# Mutational analysis of a minibinder against FlgN

The target was the flagellar protein FlgN from Thermanaerosceptrum fracticalcis.

Target sequence: MSPLKDSIINLILERIAQNYEEQIPYYEEMYRIAREQQALLQQAEIDTDLLLGLINQRQELIENLEGRNREISLIRDEVCQALEIKEFNITNIQNRVNGPGTHALTTVLAELSTVLTKIKELDKKNEELLREGITKVKDKLRQMQDAKKATKAYQPAAPLRDGVFIDYNR

Starting binder, 78 residues: NKKLKKVLKKYKKLRKKFLKSLKKTPRKFKEIFIEISEFDGDGDEGFEEAKLKGIYYVLEVIRELRRLNRFFYYEIYI

Here is the predicted structure of the unmutated complex.
């Protein structure tokens, strides 16, 4: 591969790495939101209004990140075509070209991997906490329903005429 | 029954606010609502029971929303 082609590809890789670097603060905010969700889910009574607000904030971040990834989607494909590789990953790229773009990409992909792993692990824990909260509410409802049925089984039918005369405010 | 009507009004309001904040209501919300209706509501439903039914509904919808949000970060990794 010619030195001029390698230089051009490394400039494109630097642009992709810059886009990924600009995404990091958005993923860090997603991680902070997941920690706030965890705090809410660990409370004895879950504040559903606050939790919904955090879900909306996360959705806004996701939409921004989708836009940023669309911006570089085509140039990632062009790099894969130019390097004759099937997938855009650092191993395939390093086997074909080396330079400042490859180094920048390696650094930012390691940062992305770290923050996304943290988010994924915390999301998993939060799903477990949410499931536990749902089960507690469901069990309490079942207990109240069972107690209600037991109470009705011991009560004979009330005389029909008592209910009419008791409501004299009308 | 006055307290029950107030709690149900509050949860109708919460449900409406929640659906309004979504761009798309998944078909799964209908299934969650049907599951909630399995609990007997014979018109003598207590204040606490109505509150818990509303909380259960919202938490189930939150679980579904979190599932939809998880798909995003699988798209950006090699």

The site on FlgN was mostly helical, with nonpolar residues such as L52, I55, L116, L130 and I134 lying among charged ones such as D49, D123 and E127. The binder initially engaged it mainly through the second of its two helices. All structures were computer models, and effects on binding were predicted from them rather than measured. Mutations refer to the binder, and each variant was made from, and compared with, the current lead.

(1) F18I+Y56F+Y77W was examined for binding, and the prediction was a loss relative to the starting design. The original side chains had rested against target L52, I134/K138 and L112/L116, respectively. The variant could not be placed reliably, leaving the cause unresolved.

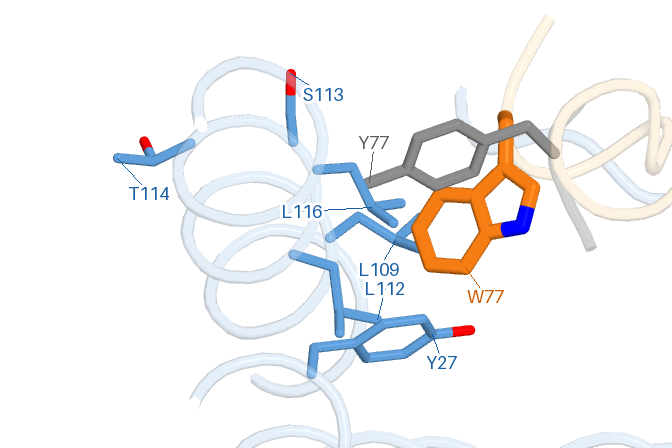
Y77W is shown with the old side chain in gray, the new one in orange, and target residues including L112 and L116 in blue. Throughout, dashed lines are the polar contacts of just the one model drawn; the discussion ignores those that don't recur across predictions.

(2) L19F+G54Y+R67L seemed to help binding in the model. L67 gained packing against target I55, Y54 grazed target T48 and D49, and F19 made no stable contact. The binder shifted, bringing its L68 onto target I55, N126 and L130. Added nonpolar contact may have outweighed two lost salt bridges. This variant became the current lead.

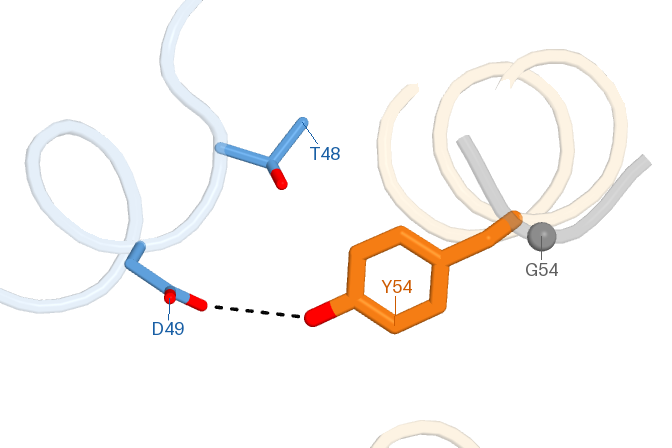
G54Y is shown beside target T48 and D49.

(3) D40G+Y73L+Y74K+Y77F was predicted to destabilize the complex. Y77 had packed widely and hydrogen-bonded to target Q23, Y27 and N69. In a shifted pose, F77, lacking the hydroxyl, retained only target L116, while L73 made only glancing contacts. These losses may have contributed.

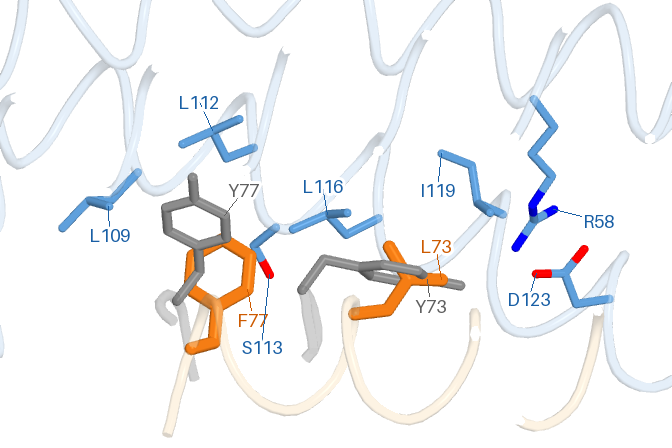
Y77F and Y73L are shown with target R58, L112, L116 and D123.

(4) The binder was changed by K10M+K17R+K51L+Y56F, and severe impairment of predicted binding followed. No dependable pose emerged. K10 and K51 had formed salt bridges with target D49 and E45, which uncharged replacements could not supply.

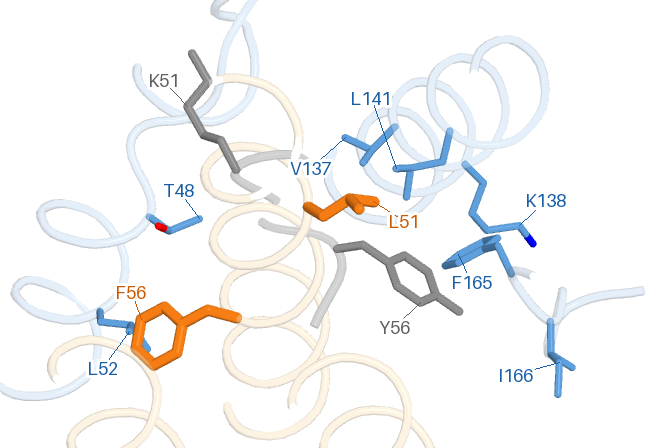
Y56F and K51L are overlaid on the earlier pose near target T48, L52 and K138.

(5) The E49I+Y73F+Y74K variant was expected to bind less avidly than the current lead. It adopted a different pose, with I49 against target L141 and F73 moved from target Y27 to S113 and L116. Losing the polar bonds from E49 to target Q145 and K148 was a plausible cost.

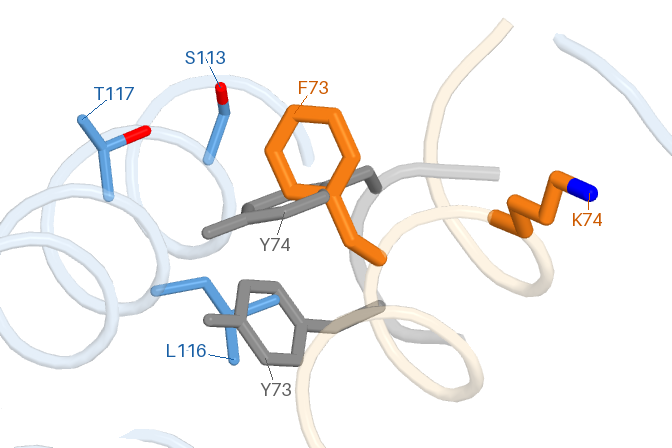
Y73F and Y74K are shown near target S113 and L116, with the old binder overlaid on the new pose.

(6) For I62V+R70M+I76T+Y77F, the computed result was a large loss in binding. No reliable placement was found. Binder I62 had packed among target L51, L52, I55 and L130, a patch that the shorter valine may have underfilled.

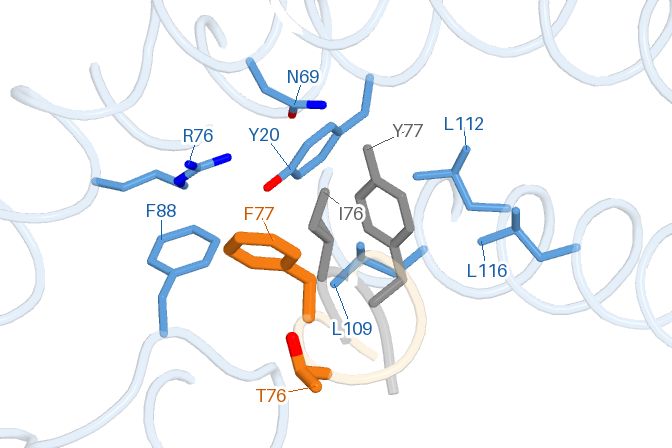
Y77F and I76T are shown with target Y20, N69, R76 and L116.

(7) D40G+Y56E+R70Q+Y74K appeared to hurt modelled binding badly. The pose was uncertain, but of the replaced residues only Y56 had made substantial contact, with target I134 and K138. Glutamate was probably a poor substitute for its ring.

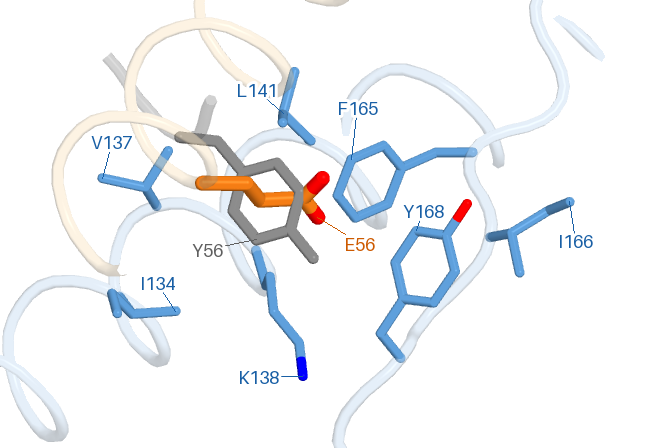
Y56E is overlaid on the earlier pose beside target I134, V137 and K138.

(8) The predicted outcome of K17N+E31L+E38D+R66H was a less stable complex. H66 hydrogen-bonded to the backbone of target D123 but gave up the arginine's salt bridge to target E127; the other new residues made no lasting contact. The shifted binder also lost interactions with target D49 and I55, possibly adding to the cost.

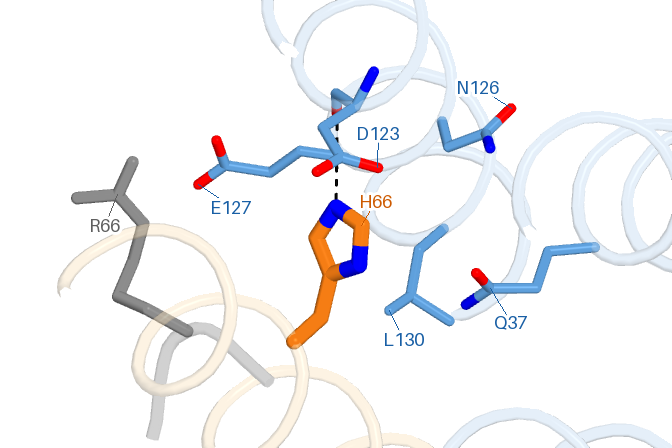
R66H is shown with target D123, N126, E127 and L130.

(9) Introducing Y56I+V58F+L67I+F72H greatly impaired predicted binding. All four original residues had packed against the target, including V58 against T48/L52 and F72 against I62/E66. Without a trustworthy pose, the loss could not be traced to particular contacts.

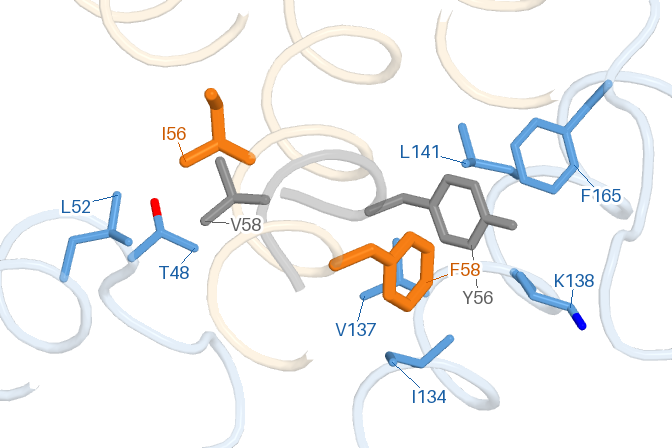
Y56I and V58F are overlaid on the earlier pose near target T48, L52, I134 and K138.

(10) With E48K+R66L+N69W+Y77F, the binder was expected to bind more avidly than the current lead. The pose shifted, and position 69 left target D123 and E127 to lay its new ring across target I55, R58, Q59 and I62, hydrogen-bonding to Q59. L66 packed against target N126, E127 and L130, while binder R63 took over the E127 salt bridge. These gains may have offset reduced contact at K48 and F77. All four mutations were carried forward.

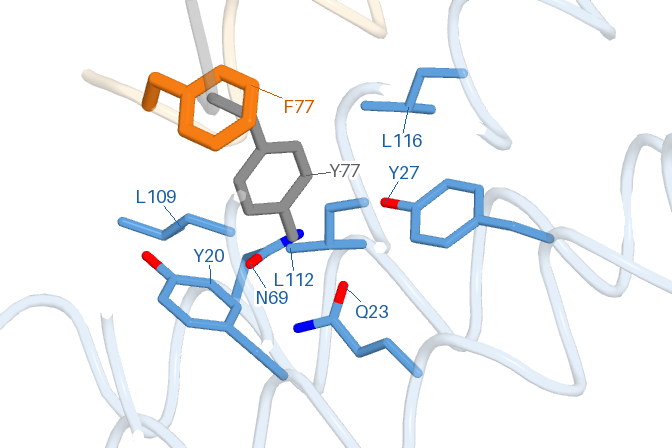
Y77F is shown with target Y20, Q23, Y27, L109 and L116.

(11) Evaluation of R63L+F72W returned a predicted loss relative to the current lead. L63 kept the arginine's packing and removed a like-charge pairing with target R131, but forfeited its salt bridge to target E127. W72 added target Y27 and M30, and binder R70 bridged to E127 instead, so the contacts did not clearly explain the result.

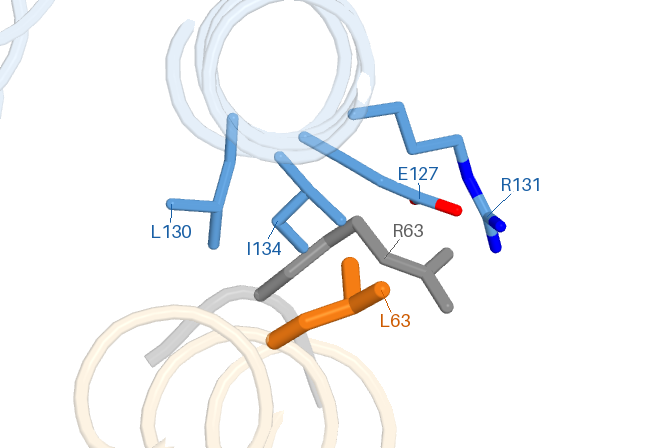
R63L is shown with target E127, L130, R131 and I134.

(12) Y56L+L66D seemed to weaken computed binding sharply. L56 still reached target I134 and K138. D66, however, lost the leucine's packing and lay near target D123 in a shifted pose, suggesting repulsion between the two acids.

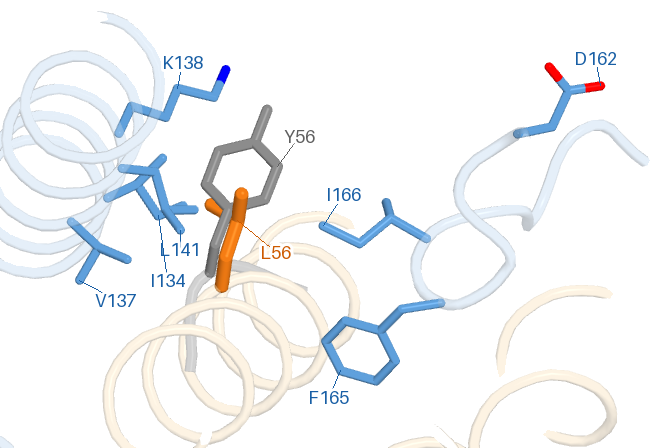
Y56L is shown with target I134, K138 and F165.

(13) P26R+L65I stabilized the modelled complex. Where proline had made no persistent contact, R26 formed a salt bridge with target D49 and packed against target L52. I65 firmed up a marginal contact with target I55. Binder F19 and K30 also engaged target I55 and D49, respectively, suggesting a greater role for the first helix. This variant became the current lead.

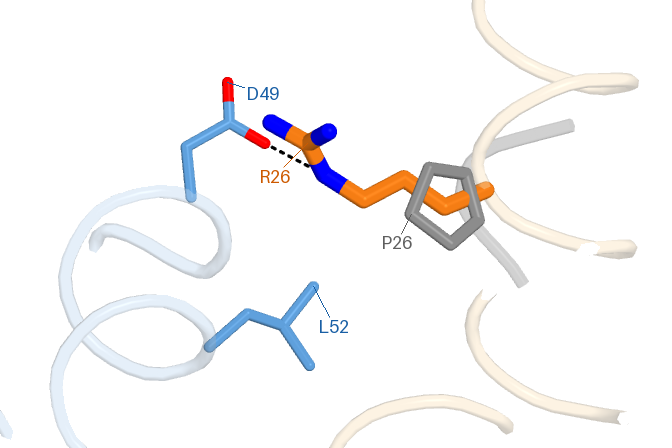
P26R is shown beside target D49 and L52.

(14) The change E45T+Y56K+F72W was followed by a steep fall in predicted binding. T45 remained peripheral, and W72 added packing against target M30 and a hydrogen bond to target E66. K56 lost the tyrosine's contact with target I134 and placed a positive charge beside target K138, a possible penalty.

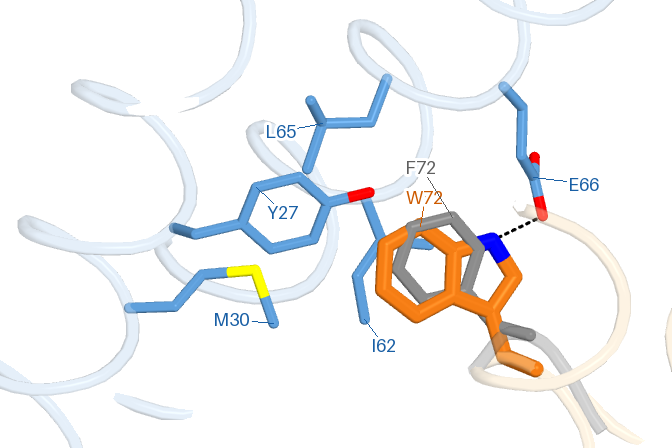
F72W is shown with target Y27, M30, I62, L65 and E66.

(15) The E49M+L52F+L66I+I78T variant was expected to bind far less avidly than the current lead. M49 lost the salt bridge to target K148, and I66 exchanged target N126, E127 and L130 for D123 as the pose shifted. The added contact between F52 and target M144 apparently did not compensate.

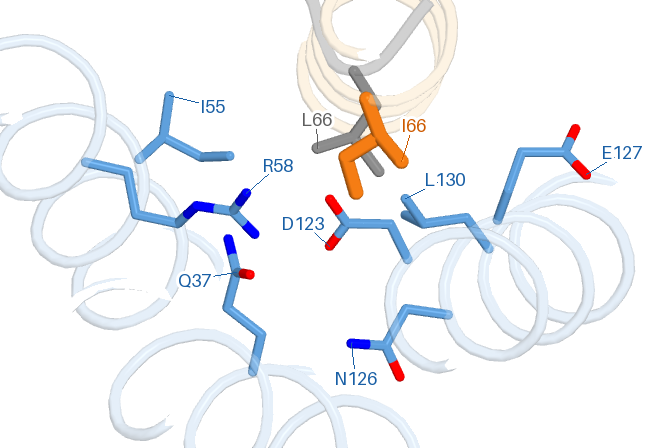
L66I is shown with target D123, N126, E127 and L130.

(16) E45N+L67F+Y73Q was assessed for binding and gave a large predicted loss. Y73 had packed against target M30, I119 and K120 and hydrogen-bonded to target R58 and D123. Q73 met only target L116, which may explain part of the decline. N45 and F67 made only faint contact.

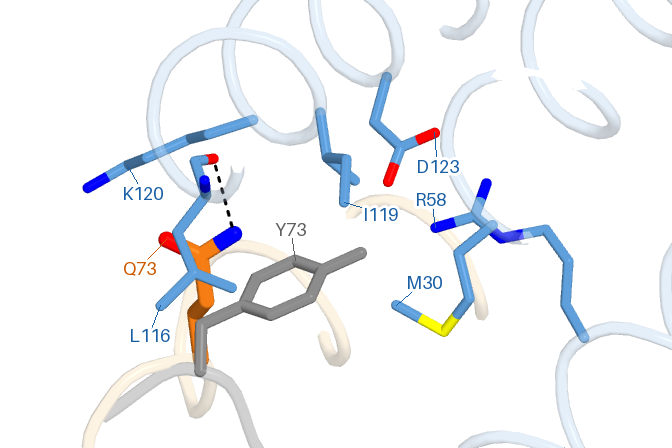
Y73Q is shown with target M30, R58, L116 and D123.

The best design was variant 13, carrying L19F+P26R+E48K+G54Y+L65I+R66L+R67L+N69W+Y77F. It was predicted to bind far better than the starting design, and its interface was modelled with confidence.

Final sequence: NKKLKKVLKKYKKLRKKFFKSLKKTRRKFKEIFIEISEFDGDGDEGFKEAKLKYIYYVLEVIREILLLWRFFYYEIFI

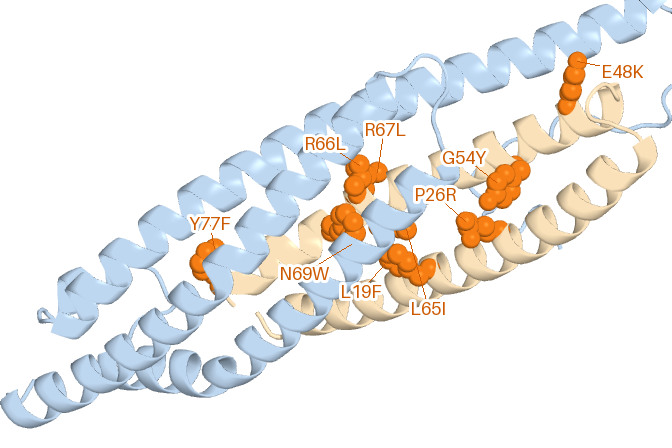
The final complex is shown with the target in pale blue, the binder in pale orange and the mutated side chains as orange spheres.

Overall, the predictions favored a long nonpolar face on the binder's second helix. Aliphatic side chains at 58, 59, 62, 65 and 66 covered the patch around target L52, I55 and L130. Aromatics extended that face: Y56 against target I134, W69 against target I55 and Q59, F72 against target Y27, Y73 between target R58 and D123, and F77 against target L112 and L116. Complementary charges flanked it, with binder R26 and K30 at target D49, R15 at target E66, R63 at target E127, and E49 at target K148.

The predictions disfavored every variant that replaced binder Y56, F72 or Y73, removed the charge at 49 or 63, or put an acid at 66 beside target D123. Because mutations always came in groups, these preferences for individual positions remained inferences.